# Mutating a minibinder against an LprI-like protein

We start with an 85-residue minibinder that lays its second helix across a helical face of its target, a lysozyme inhibitor LprI-like N-terminal domain-containing protein from Enterobacterales. Every structure and binding outcome here comes from computation, not experiment.

Target sequence: MKRFLLLSLISFSTFAYENCTSENTAALEQCSYNNYKLEDGTLNYLYQSIIKSFPAIKNEVMHSQRLWLKARDEICAYTPDDGAEYKINQNACLYQQTYERNRELSAIITKEVNRGVKQPMTQPKWDDYIKYHCEFMGKRFSDIECKDRNQFLHSVQ

Starting binder: DEEVVVNAGVRLFRQKRRGGRVKLTLVLPLSDEAEDRLPEVDPDDVPPDYFAYTREVGDDFDDDEAADFIEEAFRQRNRAAQARQ

In silico complex, binder last:
């Protein structure tokens, strides 16, 4: 684990977030806005990569993106009536909603990659494990993608 | 070595390692010009106008870790692209 700590620390999203700890309201507003803008930039790049990389689902992803953007902006429409720090709360709302959508877009990439891999034979020694484990994951966690994930990880050569 | 090509804007490489481990490398262009040359990129010699993100994974690699890998690669690429401005 120690030799992987550097890669794990680099891959953790902690480098993507600023820690907004100022007592100054203007500084907190700018910090929260910067975090939202970073996440929004990631959203735009993820979205563009998906529609370029997976033309077969382009129309579906475009439509869901438009619906999602509308809902995000409506849900996060804070005003001065919501309090003196409403812009900080608005930026936090926009950040959190955009973070969740980025998780969904990243999952779309994962699923399309798994679907596009010709399903090579898994090595037979993994068959009993995959069957048993994925039955458990489906029952306990409703993980219907367990078999596809494990076929990706345990494919021959 | 197996390449899983994600068309046009990103390339994903999958390389077998010892003990059933897999090395995943995601290559993301840092400019429109680099995007045009993406199909020609060698995963073992990635030019500096690309962002390369690599992770070794084993049989404990789940959907959450896969989403983290993809999302973190894109997030770090976006920061690198902004820094070039």
């Amino acid at each position: 684990m120690k030799r992987f700590l550097l890669l794990s620390l680099i891959s953790f999203s902690t480098f993507a977030y600023e820690n907004c700890t100022s007592e100054n309201t203007a500084a907190l507003e700018q910090c929260s806005y910067n975090n939202y803008k970073l996440e929004d930039g990631t959203l735009n790049y993820l979205y563009q990569s998906i529609i370029k990389s997976f033309p077969a689902i382009k129309n579906e992803v475009m439509h869901s993106q438009r619906l999602w953007l509308k809902a995000r902006d409506e849900i996060c429409a804070y005003t001065p009536d919501d309090g003196a720090e409403y812009k900080i709360n608005q930026n936090a709302c926009l950040y959190q909603q955009t973070y969740e959508r980025n998780r969904e877009l990243s999952a779309i990439i994962t699923k399309e990659v798994n679907r596009g891999v010709k399903q090579p034979m898994t090595q037979p020694k993994w068959d009993d494990y995959i069957k048993y484990h994925c039955e458990f994951m489906g029952k306990r966690f409703s993980d219907i993608e367990c078999k596809d994930r494990n076929q990706f990880l345990h494919s021959v050569q | 070595d197996e390449e899983v090509v994600v068309n046009a804007g990103v390339r994903l490489f999958r390389q077998k390692r010892r003990g059933g481990r897999v090395k995943l490398t995601l290559v993301l262009p840092l400019s429109d010009e680099a995007e045009d040359r993406l199909p020609e990129v060698d995963p073992d010699d990635v030019p500096p106008d690309y962002f390369a993100y690599t992770r070794e994974v084993g049989d404990d690699f789940d959907d959450d870790e896969a989403a983290d890998f993809i999302e973190e690669a894109f997030r770090q690429r976006n920061r690198a692209a902004q820094a070039r401005q």

In the middle of that helix, the binder's Ile70 and Phe74 meet a largely nonpolar target patch that includes Tyr45, Leu46 and Ile109. Salt bridges lie around them: binder Asp68 and Glu71 pair with target Arg103, binder Arg75 with target Glu39, and, from the first helix, binder Glu35 with target Lys52. We compare each design with its parent, the best design so far.

1. In the D62W+I70Y variant, predicted recognition of the target is poorer than in the parent. The binder's loop residue Asp62 only grazes target Arg149, while Ile70 rests on the target's Ser106 and Ile109. The variant cannot be placed reliably, so its contacts are unknown. Tyrosine may be too bulky here, but either mutation could be responsible, and we keep neither.

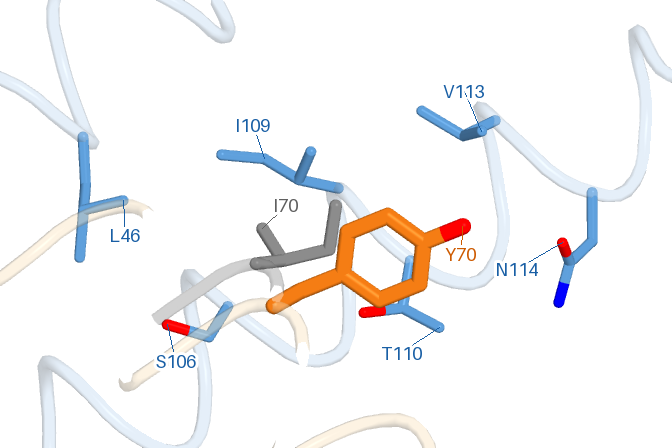
I70Y near target Ser106, Ile109 and Thr110, with the old side chain gray, the new one orange and target residues blue. Each close-up shows one of several predicted models, with close polar atoms joined by dashes; the text goes by what most predictions agree on, which may be fewer bonds.

2. The R75W change, in the binder's second helix, decreases its predicted affinity. Arginine pairs with target Glu39 and leans on target Tyr99, whereas the tryptophan variant finds no convincing position. A ring might still pack against tyrosine, but it cannot supply the positive charge, which is a likely cost. Arg75 stays.

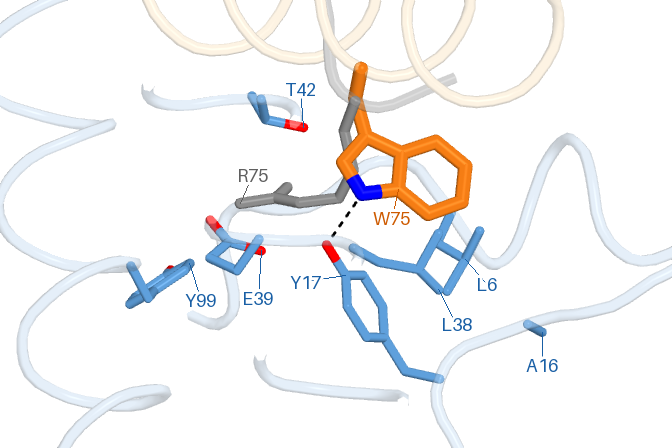
R75W among target residues including Tyr17, Glu39 and Tyr99.

3. The E35Y variant's modelled affinity sinks below the parent's. Glu35, on the binder's first helix, lies against target Lys52 and forms a salt bridge with it. We have no dependable pose for the variant, but a neutral tyrosine cannot keep that charge pair, so we set it aside.

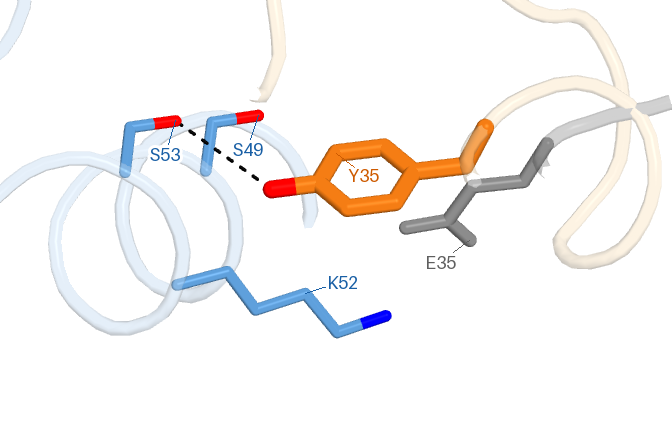
E35Y beside target Ser49, Lys52 and Ser53.

4. In the E35Q variant, the binder's hold on the target is predicted to be weaker. Its placement is again uncertain. Glutamine has nearly the shape of glutamate without the charge, so the two mutations at this position suggest that the salt bridge to target Lys52 is what counts. We retain Glu35.

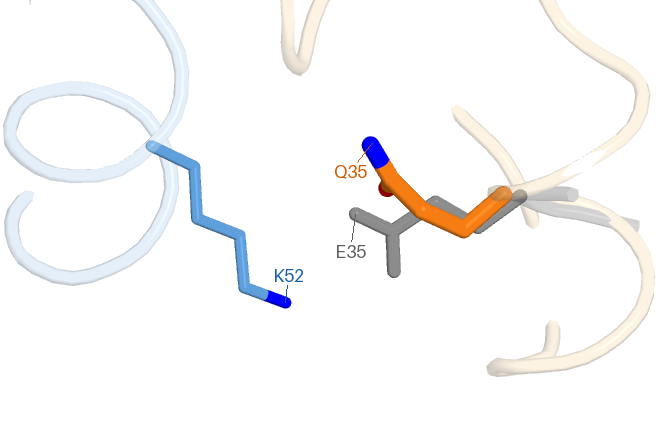
E35Q beside target Lys52, with the variant laid onto the parent's pose.

5. With A66F, computed recognition of the target is greatly improved over the parent. Ala66, on the binder's second helix, hardly reaches target Thr110, but phenylalanine spreads across the target's Thr110, Val113 and Asn114. The binder shifts, and its Arg14 and Phe61 leave target Phe152 and Leu153, respectively. The surface covered by the ring apparently outweighs those losses. This becomes the parent.

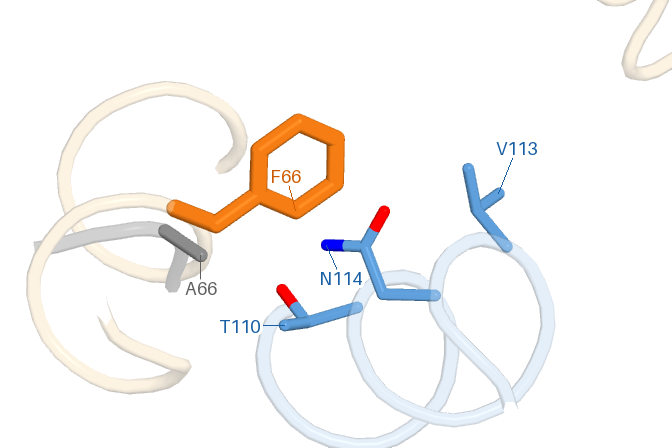
A66F with target Thr110, Val113 and Asn114, the old binder laid onto the new pose.

6. The D63M+R75K change sharply decreases the binder's expected affinity. In the parent's second helix, Asp63 just brushes target Thr110 and Asn114, while Arg75 engages target Glu39 and Tyr99. No trustworthy complex emerges for the variant. Lysine keeps the charge but lacks arginine's reach and flat, hydrogen-bonding tip. That may matter, though we cannot separate it from the methionine's effect. Both mutations are dropped.

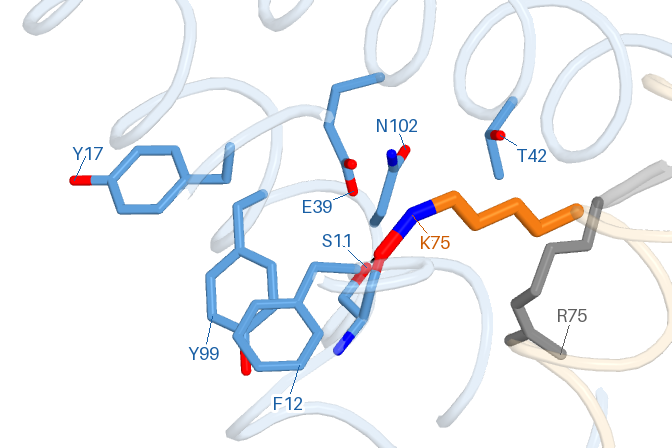
R75K among target residues including Tyr17, Glu39 and Tyr99.

7. The F74L variant's predicted affinity falls far below the parent's. The binder's Phe74 sits centrally, against target Tyr45, Leu46, Ser49 and Ile109, and with leucine the binder has no well-defined pose. Both side chains are hydrophobic, so this patch probably also needs the size or flat face of the ring. We keep Phe74.

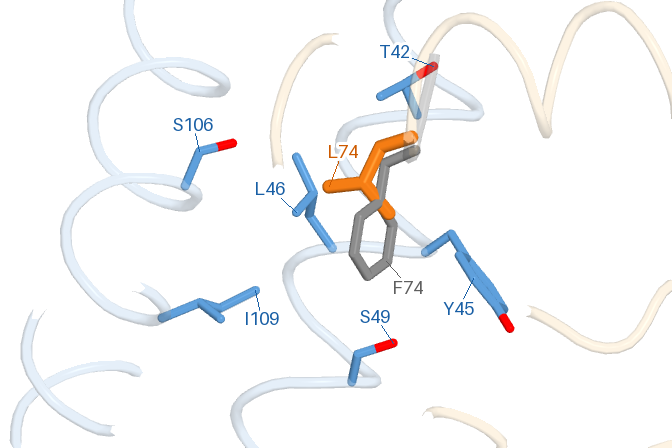
F74L near target Tyr45, Leu46, Ser49 and Ile109, with the variant laid onto the parent's pose.

8. In the N78D variant, the binder's modelled hold is much weaker. Asn78, a helical turn further along, nestles against target Gly41 and Thr42 and hydrogen-bonds to the threonine. The variant's contacts cannot be read with confidence. Aspartate gives up the amide's hydrogen-bond donor and adds a charge that is costly to bury, and either could explain the loss. Asn78 remains.

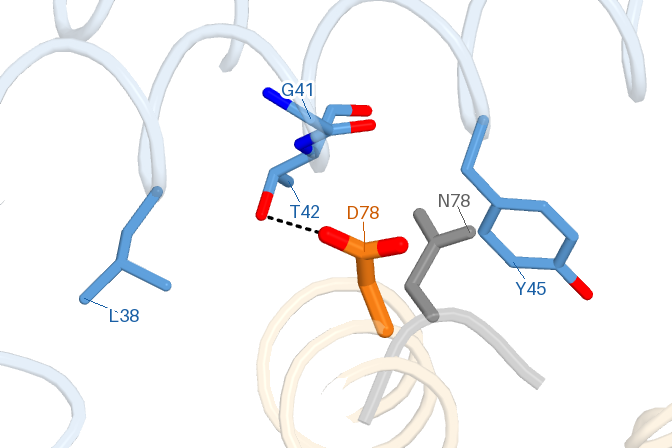
N78D with target Leu38, Gly41, Thr42 and Tyr45.

9. In the A81V variant, predicted recognition is far better than in the parent. Neither alanine nor valine, late in the binder's second helix, makes lasting contact with the target, so the contacts do not explain this gain. We carry Val81 forward alongside Phe66.

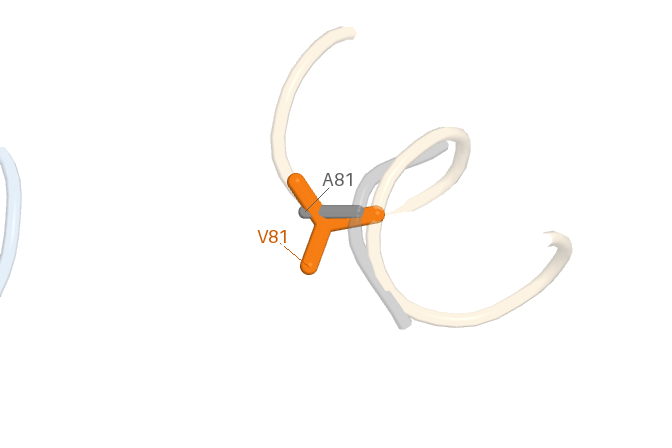
A81V, the old binder laid onto the new pose, with no target residue close enough to draw.

10. The G9A+E71M change increases the binder's computed affinity. Its loop residue Gly9 has no persistent contact, whereas Ala9 touches target Ser49 and makes a backbone hydrogen bond to target Ser53. On the second helix, Met71 trades glutamate's salt bridge with target Arg103 for packing along the target's Tyr99, Asn102 and Arg103. As the pose shifts, binder Asp64 picks up a salt bridge and a backbone hydrogen bond to that arginine, perhaps compensating. Binder Ala67 also meets target Ala107, while binder Asn78 stops packing against target Thr42. We cannot credit either mutation alone, and both enter the parent.

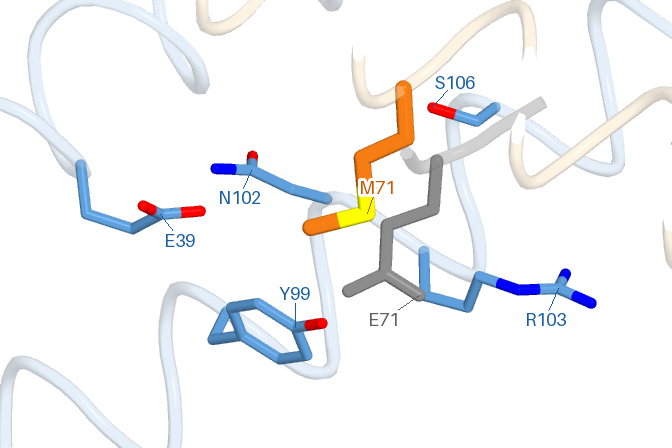
E71M among target residues including Tyr99, Asn102 and Arg103.

11. The N78T variant's affinity is expected to stay about level with the parent's. The binder's Asn78 now touches target Gly41 and hydrogen-bonds to the backbone of target Leu38. Threonine packs against both and hydrogen-bonds to the backbone and side chain of target Thr42. The binder moves, gaining a hydrogen bond from its Asn7 to target Ser53 but losing packing at its Ala8 and Ala9 and the backbone bond from its Asp64. These exchanges may cancel out, and the parent stands.

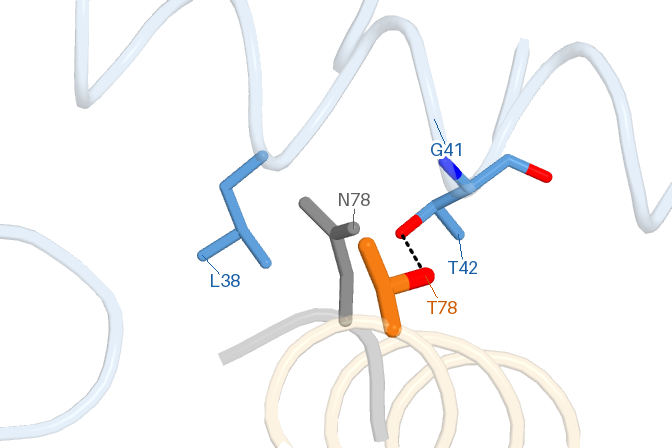
N78T with target Leu38, Gly41 and Thr42.

12. In the R77H+N78T variant, the binder's predicted hold is essentially unchanged. On the second helix, His77 lies against target Tyr45 as arginine does, and Thr78 again hydrogen-bonds to target Thr42. Binder Ala8 moves from target Lys52 to Ser53, and binder Gln82 bonds to the backbone of target Lys37, while the losses at binder Ala9 and Asp64 recur. Either flat group at position 77 seems adequate against the tyrosine. Neither mutation is adopted.

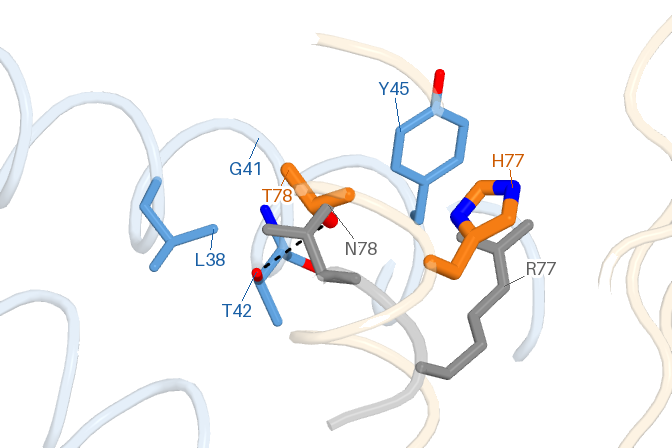
R77H+N78T with target Leu38, Gly41, Thr42 and Tyr45.

13. With R75P, modelled recognition is far poorer than in the parent. By now the binder's Arg75 lies against target Tyr17 and Tyr99, hydrogen-bonds to target Tyr95 and still pairs with target Glu39. The variant yields no reliable pose. Proline offers neither the reach nor the charge, and without a backbone NH it may also distort the helix. We keep arginine.

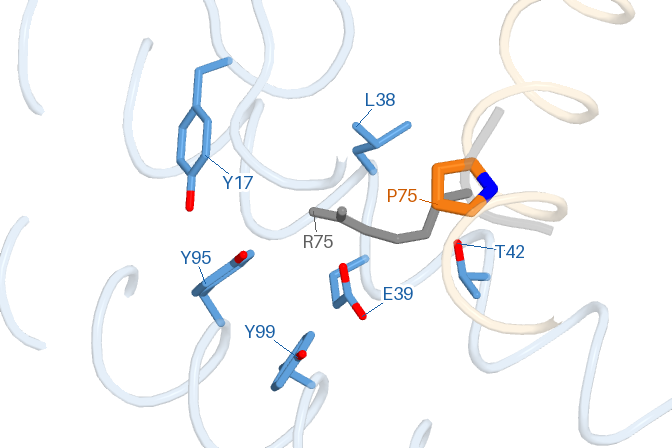
R75P among target residues including Tyr17, Glu39, Tyr95 and Tyr99.

14. The E3L change leaves the binder's computed affinity about where it is. Glu3, on its first strand, only skims target Val117, and leucine makes no consistent contact. The position is probably too peripheral for a hydrophobic side chain to help, and Glu3 stays.

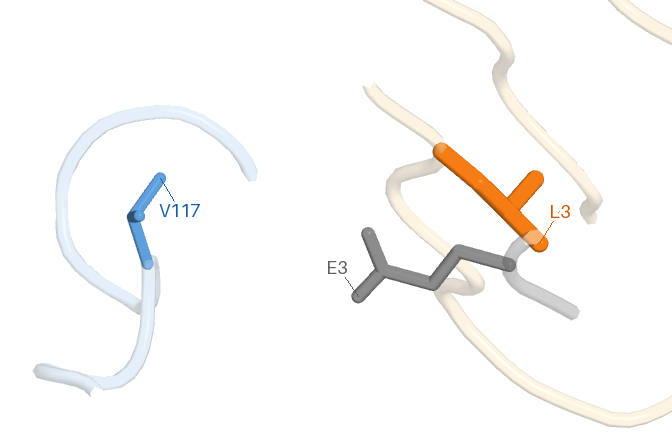
E3L near target Val117.

15. The M71F variant's predicted affinity stays roughly level with the parent's. Phenylalanine covers the same target residues as methionine: Tyr99, Asn102 and Arg103. The pose shifts, adding a hydrogen bond from binder Asn7 to target Ser53 but giving up the packing at binder Ala8 and Ala9 and the backbone bond at binder Asp64. The ring seems to fit without any net benefit, so Met71 remains.

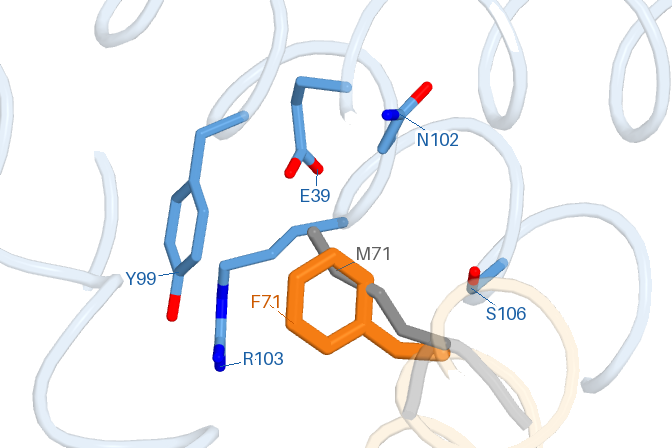
M71F near target Tyr99, Asn102 and Arg103, the old binder laid onto the new pose.

The best overall is design 10, which carries G9A+A66F+E71M+A81V. It has a confidently modelled interface and is predicted to bind far better than the starting design.

Final binder: DEEVVVNAAVRLFRQKRRGGRVKLTLVLPLSDEAEDRLPEVDPDDVPPDYFAYTREVGDDFDDDEFADFIMEAFRQRNRAVQARQ

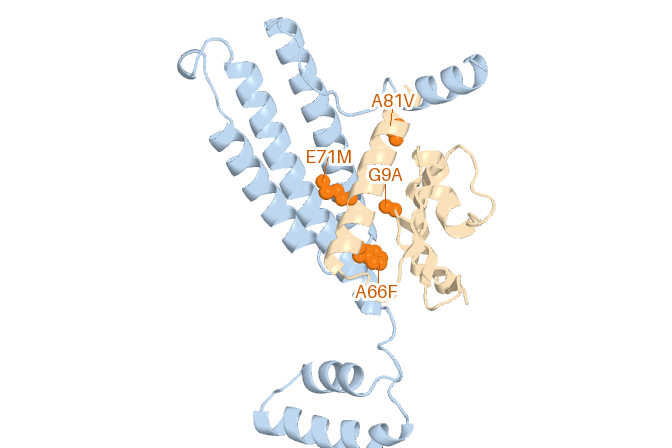
The final complex, with the target pale blue, the binder pale orange and side chains that differ from the start as orange spheres.

So what does this target want? The predictions favor a binder helix with a hydrophobic stripe: an aromatic Phe66 over target Thr110 and Val113, Ile70 against target Ile109, and Phe74 beside target Tyr45 and Leu46. Methionine and phenylalanine serve about equally at binder position 71, as do the neutral hydrogen-bonders asparagine and threonine at 78. Around the stripe, they favor complementary charges, with binder Glu35 facing target Lys52, binder Arg75 facing target Glu39, and binder aspartates near target Arg103. The binder's Val81 helps for reasons the contacts do not reveal, and its Ala9 is supported only together with Met71. The predictions argue against neutralizing binder position 35, shrinking 74 to leucine, putting tryptophan or proline at 75, or placing a negative charge at 78.